# Side-chain swaps in a nanobody against a hemerythrin domain protein

The target was a hemerythrin domain-containing protein from an Anaerolineales bacterium.

Target sequence: MLTWTEAISTGVDTIDKEHQMLFGKFNELEEALSSRSMDKAGEILGFLWFYSDLHFTEEEREMEAKHCPLAEINKREHDIFRRQFGNFYEEWQNGNESIGFFRAVYIELEKWLLFHITEVDSHLQFNT

Starting nanobody, numbered sequentially along the chain: QVQLVESGGGSVQAGGSLRLSCAASGSTFRIAVMAWFRQAPGKGREGVAVIFGGTAYADAVKGRFTISQDNAKNTLYLQMNSLKPEDTAMYYCAAQVQLLDEDTGEPIRLKMYWGQGTQVTVSS

Modelled complex:
Amino acid sequence: MLTWTEAISTGVDTIDKEHQMLFGKFNELEEALSSRSMDKAGEILGFLWFYSDLHFTEEEREMEAKHCPLAEINKREHDIFRRQFGNFYEEWQNGNESIGFFRAVYIELEKWLLFHITEVDSHLQFNT
Amino acid sequence: QVQLVESGGGSVQAGGSLRLSCAASGSTFRIAVMAWFRQAPGKGREGVAVIFGGTAYADAVKGRFTISQDNAKNTLYLQMNSLKPEDTAMYYCAAQVQLLDEDTGEPIRLKMYWGQGTQVTVSS
């Protein structure tokens, strides 16, 4: 379960709200997997796939506007995530619907999200 | 199979409004997630709005665009107000749908579909 706190604030209200949305949907995904509601888990993954693009585009725009020195690194991290999540999504669309697969996806996404927010996005606050 | 068809694009002066529609049709299905994306010439495709229980918007369109759906008609809408020249783009509808067995109604699989796009041009 992911909990958003002020300790991980970026200093940008729109980005912080987007992080809170991501955490909320990740927690819903965890609940769906725990209850073995596989159709709901799939729906949440689809939403996260669409929504991550909204979030990444906004964050990239903010870093560029503020001339953040990590703007290029952030964009590379987003591209890695897009590729990794795209691979997971494609495997799912090709028929892998096991709970073990979705739990592995959840674990990898959680690791990436926490690392990215704490190590990359925190620099928005530092450079504003 | 499911098909998404956008409509409602066109040319409008800055400050004007347009309403885009995206109609889903085909085999027996239930729509799970719907979204609008856009792509300006020479730029990458970017998300505009998504609806799944609630709504979310790109910051550039917040307060000006409204996503909604009519489940009875399997239709997604994007109301675009206070249009700006930078909103000029090809707008695409995307949907994640649950395909259903025609005879039993049981879930078959979730699948992603994209529309062909509808052009929006905003002149200054």

All structures and outcomes described here were predicted by computer rather than measured, and real binding may differ.

## Design 1

The first swap changed the nanobody's glutamine 96 to arginine. In the starting baseline, this CDR3 residue hydrogen-bonded to target Tyr89. Predicted affinity fell sharply, and the swap was dropped. No reliable binding geometry emerged, perhaps because a long, charged side chain was hard to accommodate among the nearby aromatic rings.

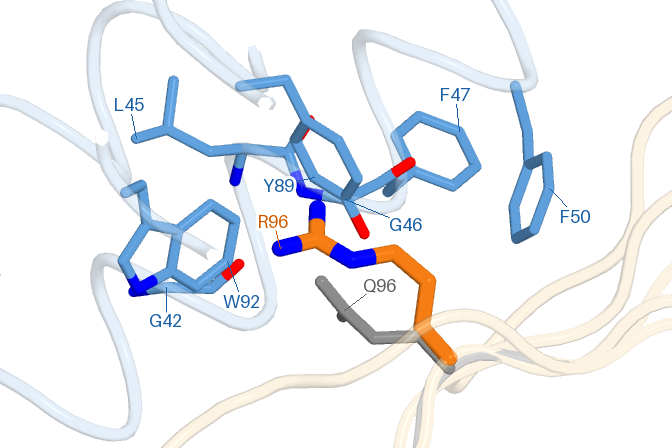
Glutamine 96 (gray) to arginine (orange), overlaid on the baseline pose, with target Phe50, Tyr89 and Trp92 in blue. Here and below, any dashes link polar atoms that lie close in one sampled model; the description keeps to bonds found in a majority of the models.

## Design 2

This design changed phenylalanine 52 to tyrosine in CDR2 and leucine 110 to lysine in CDR3. Phe52 had rested against target Glu43, Ile44 and Phe47, while Leu110 had touched target Gly42, Glu43 and Trp92 and made a backbone hydrogen bond to Gln93. The pair ranked lower than the baseline and was set aside. The modelled complex was uncertain, and this design alone could not separate the two effects.

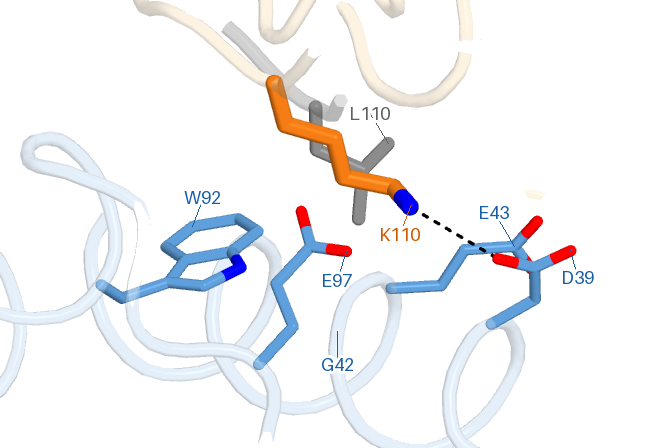
Leucine 110 to lysine, with target Asp39, Gly42, Glu43 and Trp92.

## Design 3

Phenylalanine 52 to tyrosine was next tested alone, altering the ring that lay against target Glu43, Ile44 and Phe47. Computed binding went up, and this became the baseline. Tyr52 kept the packing and added hydrogen bonds to target Lys40 and Glu43, suggesting that its hydroxyl suited the polar edge of this hydrophobic patch. The comparison also implicated Lys110 in the previous loss.

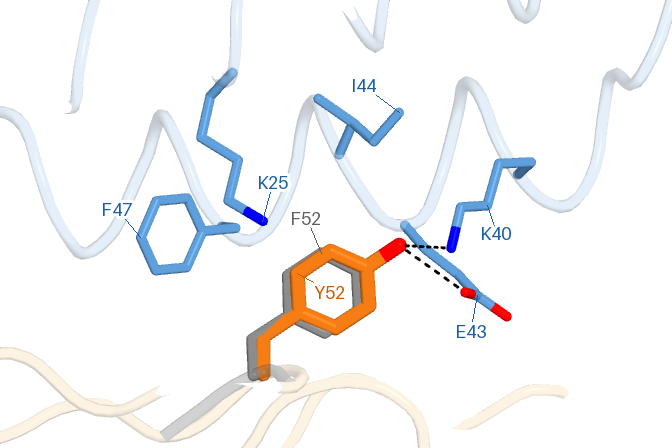
Phenylalanine 52 to tyrosine, with target Lys40, Glu43, Ile44 and Phe47.

## Design 4

Swapping alanine 94 to serine altered a CDR3 residue that touched target Phe50. The design ranked worse and was not kept. Ser94 still met the ring, so the likely cost was burying a hydroxyl against a nonpolar surface.

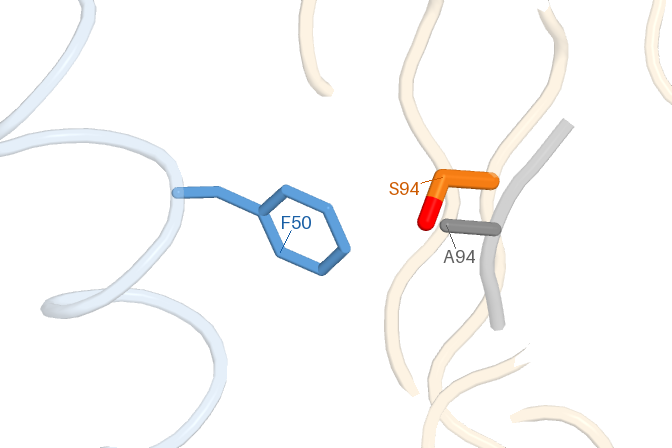
Alanine 94 to serine, beside target Phe50.

## Design 5

Leucine 110 to arginine replaced the side chain lying against target Gly42, Glu43 and Trp92. Predicted affinity fell, so leucine stayed. Arg110 gained a salt bridge to target Asp39 and a hydrogen bond to its backbone, but lost the Glu43 contact. Together with the lysine result, this suggested that leucine's nonpolar packing was worth more here than a positive charge.

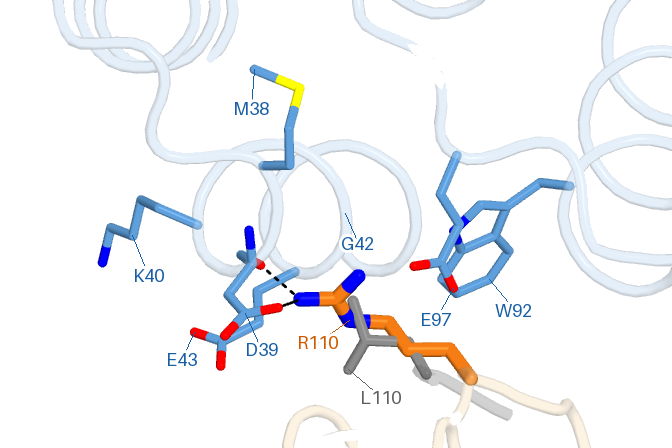
Leucine 110 to arginine, with target Asp39, Gly42, Glu43 and Trp92.

## Design 6

This swap took glutamine 96 to tyrosine. In the current baseline, Gln96 hydrogen-bonded to the backbone of target Gly42. The design ranked lower and was discarded. Tyr96 contacted target Gly46, Phe50, Tyr89 and Trp92, but its rigid ring may have fitted too awkwardly to repay the lost hydrogen bond.

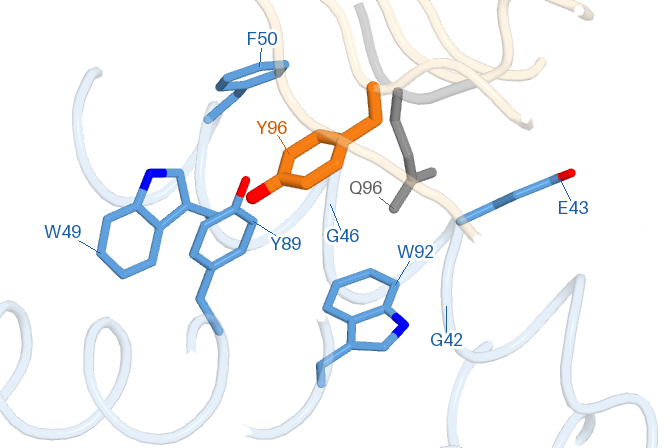
Glutamine 96 to tyrosine, with target Gly46, Phe50, Tyr89 and Trp92.

## Design 7

Tyrosine 52 to proline replaced the residue that hydrogen-bonded to target Lys40 and Glu43 and leaned on Ile44 and Phe47. Computed binding went down, leaving the baseline unchanged. Pro52 only grazed target Phe47, and was probably too short to reach tyrosine's other partners.

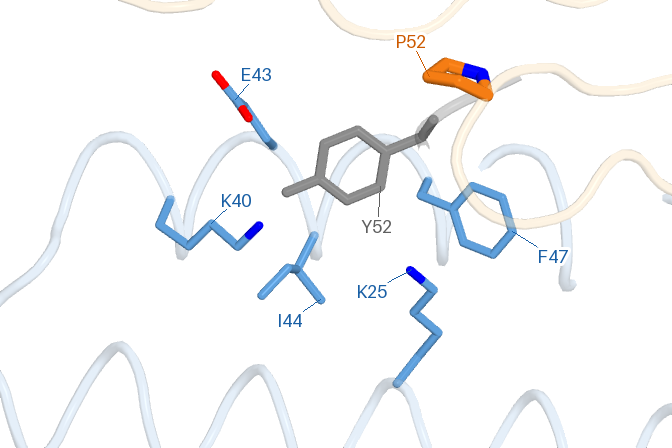
Tyrosine 52 to proline, with target Lys40, Glu43, Ile44 and Phe47.

## Design 8

Two swaps came together: valine 33 to tyrosine in CDR1 and lysine 111 to tyrosine in CDR3. Val33 had sat against target Phe47 and Phe50, whereas Lys111 had only brushed target Gln93. The design ranked far worse and was dropped. It could not be placed reliably on the target. Crowding at position 33 was a plausible cause, although neither swap was tested alone.

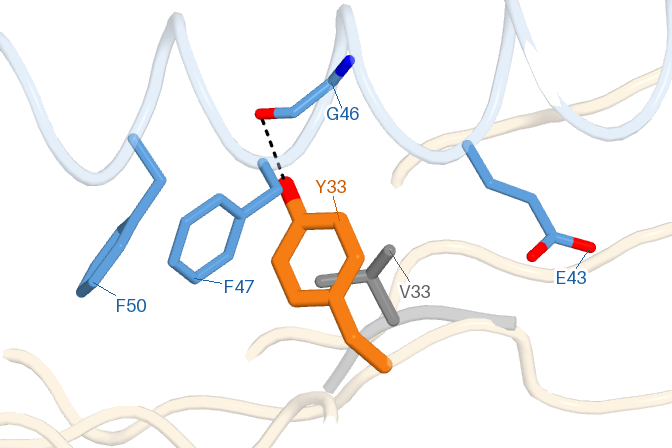
Valine 33 to tyrosine, with target Phe47 and Phe50.

## Design 9

Glycine 53 to glutamate added a side chain at a CDR2 position that had no consistent contact with the target. Predicted affinity rose, and the swap joined the baseline. Glu53 formed salt bridges with target Lys25 and Lys40. These apparently outweighed both its proximity to the target's acidic Glu28 and Glu43 and the loss of contact between nanobody Tyr52 and target Ile44.

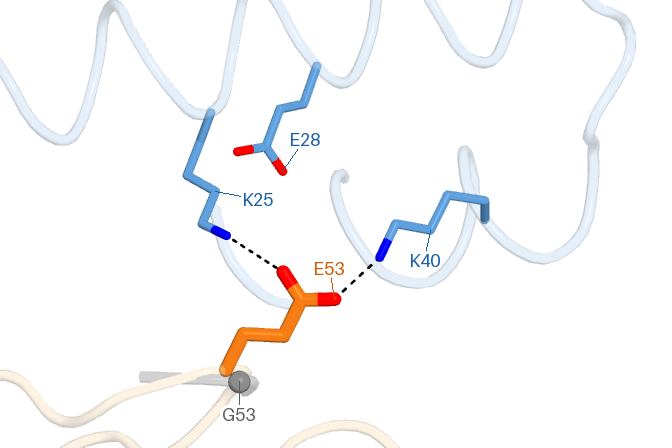
Glycine 53 to glutamate, with target Lys25, Glu28 and Lys40.

## Design 10

Lysine 111 to leucine changed a residue in glancing contact with target Gln93. The ranking hardly moved, and lysine was retained. Leu111 settled against Gln93, but a nonpolar contact with this polar residue probably offered little.

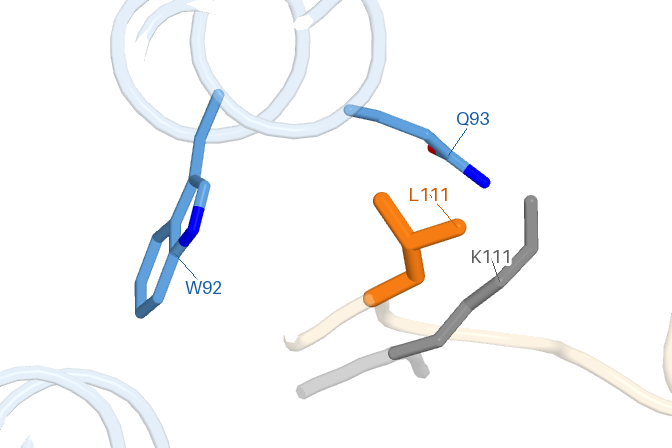
Lysine 111 to leucine, beside target Trp92 and Gln93.

## Design 11

Swapping glutamate 53 to tyrosine replaced the salt-bridge partner of target Lys25 and Lys40. This design ranked lower, so glutamate stayed. Tyr53 made only faint contact with Lys40, supporting the idea that the position benefited from negative charge more than from size.

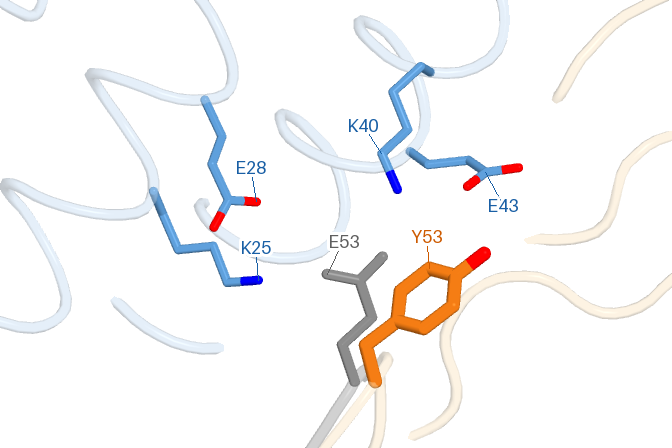
Glutamate 53 to tyrosine, with target Lys25, Glu28 and Lys40.

## Design 12

Tyrosine 52 to arginine exchanged the ring that touched target Glu43 and Phe47 and hydrogen-bonded to Lys40 and Glu43. Computed binding went down steeply, and tyrosine was kept. The prediction gave no dependable arrangement of the two proteins. Arginine may have sacrificed aromatic packing while bringing positive charge near target Lys25 and Lys40.

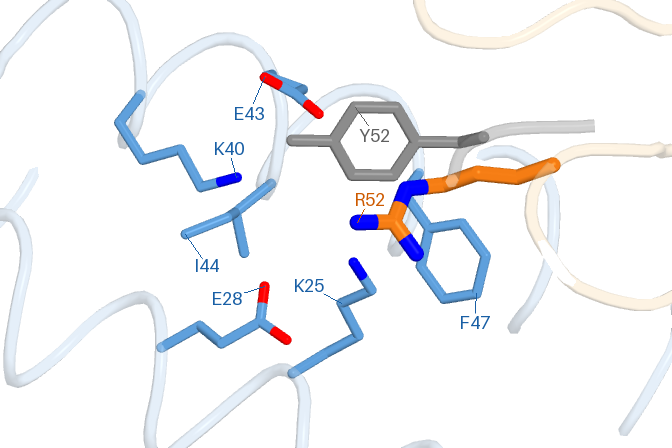
Tyrosine 52 to arginine, with target Lys25, Lys40, Glu43 and Phe47.

## Design 13

In CDR2, valine 50 to phenylalanine enlarged a side chain that met target Phe47 and Phe50. The design ranked far lower and was rejected. The new ring also reached target Tyr51 and Leu54, while nanobody Val33 lost contact with target Phe47. The added bulk probably disturbed an already close fit.

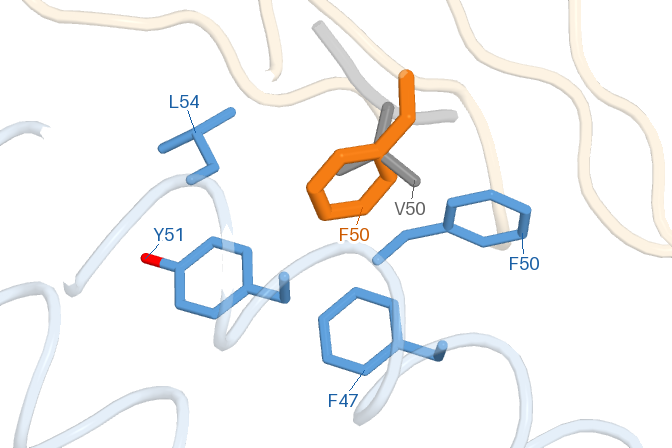
Valine 50 to phenylalanine, with target Phe47, Phe50, Tyr51 and Leu54.

## Design 14

Alanine 56 to glutamine lengthened a CDR2 residue that touched target Tyr51. The design ranked higher and became the baseline. Gln56 lay against both Phe47 and Tyr51 of the target, so its longer reach probably covered more aromatic surface. Elsewhere, nanobody Met112 gained contact with target Trp49, and nanobody Asp59 stopped packing against target Glu58.

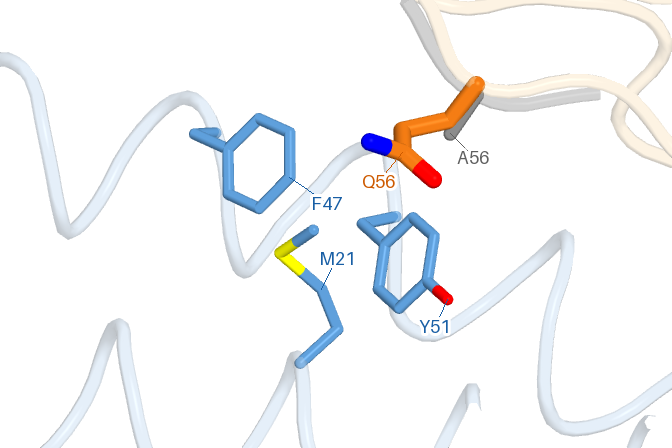
Alanine 56 to glutamine, with target Met21, Phe47 and Tyr51.

## Design 15

In CDR1, arginine 30 to lysine altered a residue that formed a salt bridge with target Glu43. Predicted affinity was essentially unchanged, and arginine remained. Lys30 found no lasting partner, and nanobody Gln96 lost its hydrogen bond to target Tyr89, suggesting that neither interaction contributed much.

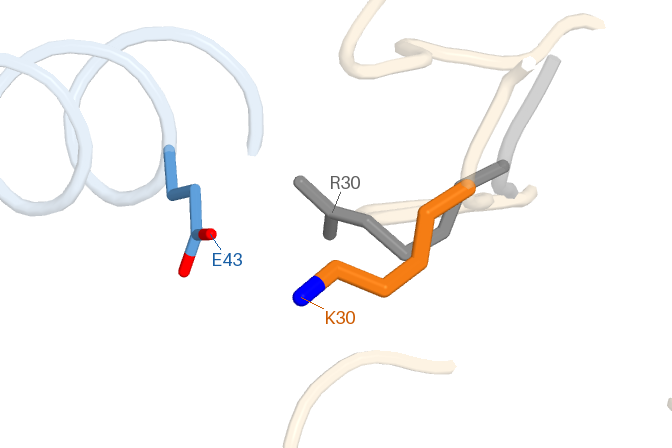
Arginine 30 to lysine, with target Glu43.

## Design 16

Alanine 35 to valine added bulk to a CDR1 residue resting on target Phe50. Computed binding went down, and the swap was dropped. Val35 kept that contact, but its branched side chain may have shifted the interface. Although nanobody Asp59 and Trp114 gained contacts, Val33, Phe37 and Glu46 lost theirs with target Phe47, Asp53 and Thr57, respectively.

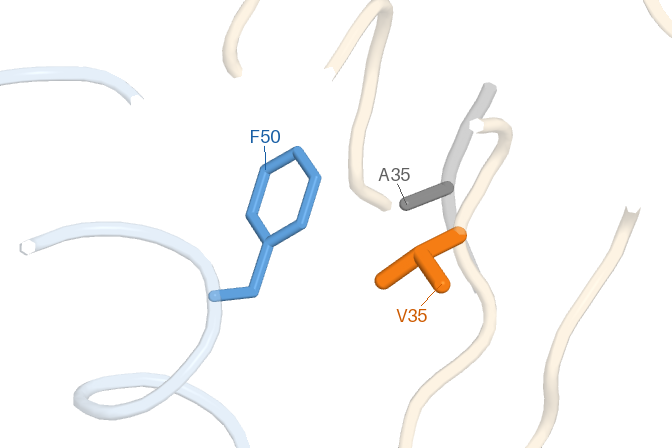
Alanine 35 to valine, beside target Phe50.

## Design 17

Aspartate 59 to glutamate extended a CDR2 residue that made a backbone hydrogen bond to target Glu58, close to that residue's like charge. The design ranked about level with the baseline, which was retained. Glu59 touched target Thr14 and Glu58 but approached the acidic Glu18, and polar contacts elsewhere were lost. Gains and losses may have cancelled.

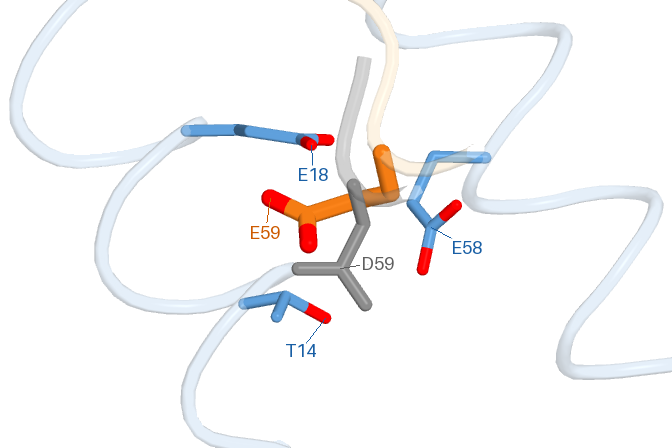
Aspartate 59 to glutamate, with target Thr14, Glu18 and Glu58.

## Design 18

Neighboring CDR3 swaps changed alanine 95 to isoleucine and glutamine 96 to methionine. Ala95 had only skimmed target Phe50, while Gln96 had hydrogen-bonded to target Tyr89 and the backbone of Gly42. Predicted affinity rose, and both swaps were kept.

Ile95 remained in marginal contact, whereas Met96 fitted against target Gly46 and Trp92. Among other shifts, nanobody Arg109 gained a salt bridge to target Glu97, and nanobody Tyr52 regained contact with target Ile44. Flexible, nonpolar methionine may have suited this site better than arginine or tyrosine, but the gain could not be assigned to either swap alone.

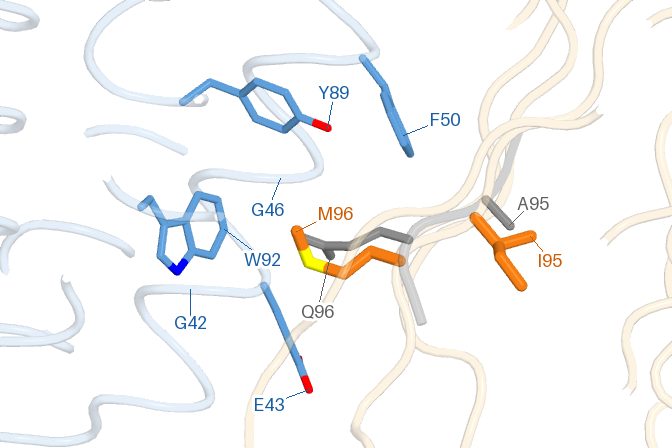
Alanine 95 to isoleucine and glutamine 96 to methionine, with target Gly46, Phe50, Tyr89 and Trp92.

## What the predictions favored

Design 18 was the best overall and ranked far higher than the start. It carried Tyr52, Glu53, Gln56, Ile95 and Met96.

Its sequence: QVQLVESGGGSVQAGGSLRLSCAASGSTFRIAVMAWFRQAPGKGREGVAVIYEGTQYADAVKGRFTISQDNAKNTLYLQMNSLKPEDTAMYYCAIMVQLLDEDTGEPIRLKMYWGQGTQVTVSS

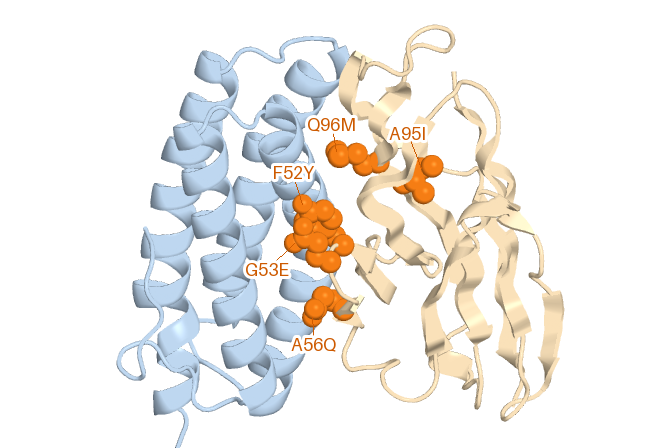
The whole complex, with the target in pale blue, the nanobody in pale orange and the side chains changed from the start as orange spheres.

The modelled interface centered on a helical, aromatic face of the target. Around target Phe47 and Phe50, the predictions favored compact nonpolar side chains at nanobody positions 35, 50 and 94, and probably 33, alongside framework Phe37 and Trp114. Around target Trp92, they favored nonpolar CDR3 packing, supplied by Met96, Leu110 and the untested Met112.

At the edge of this face, the preferred nanobody residues were tyrosine at 52 for packing and hydrogen bonds, glutamate at 53 opposite target Lys25 and Lys40, and glutamine at 56 across target Phe47 and Tyr51. Nanobody positions 30, 59 and 111 tolerated the single swaps tried.

The predictions argued against extra bulk at 35 or 50, a hydroxyl at 94, loss of the aromatic ring at 52, tyrosine at 53 or 96, and positive charge at 52, 96 or 110. Added contacts appeared to help only when the side chain's size and chemistry also suited the site.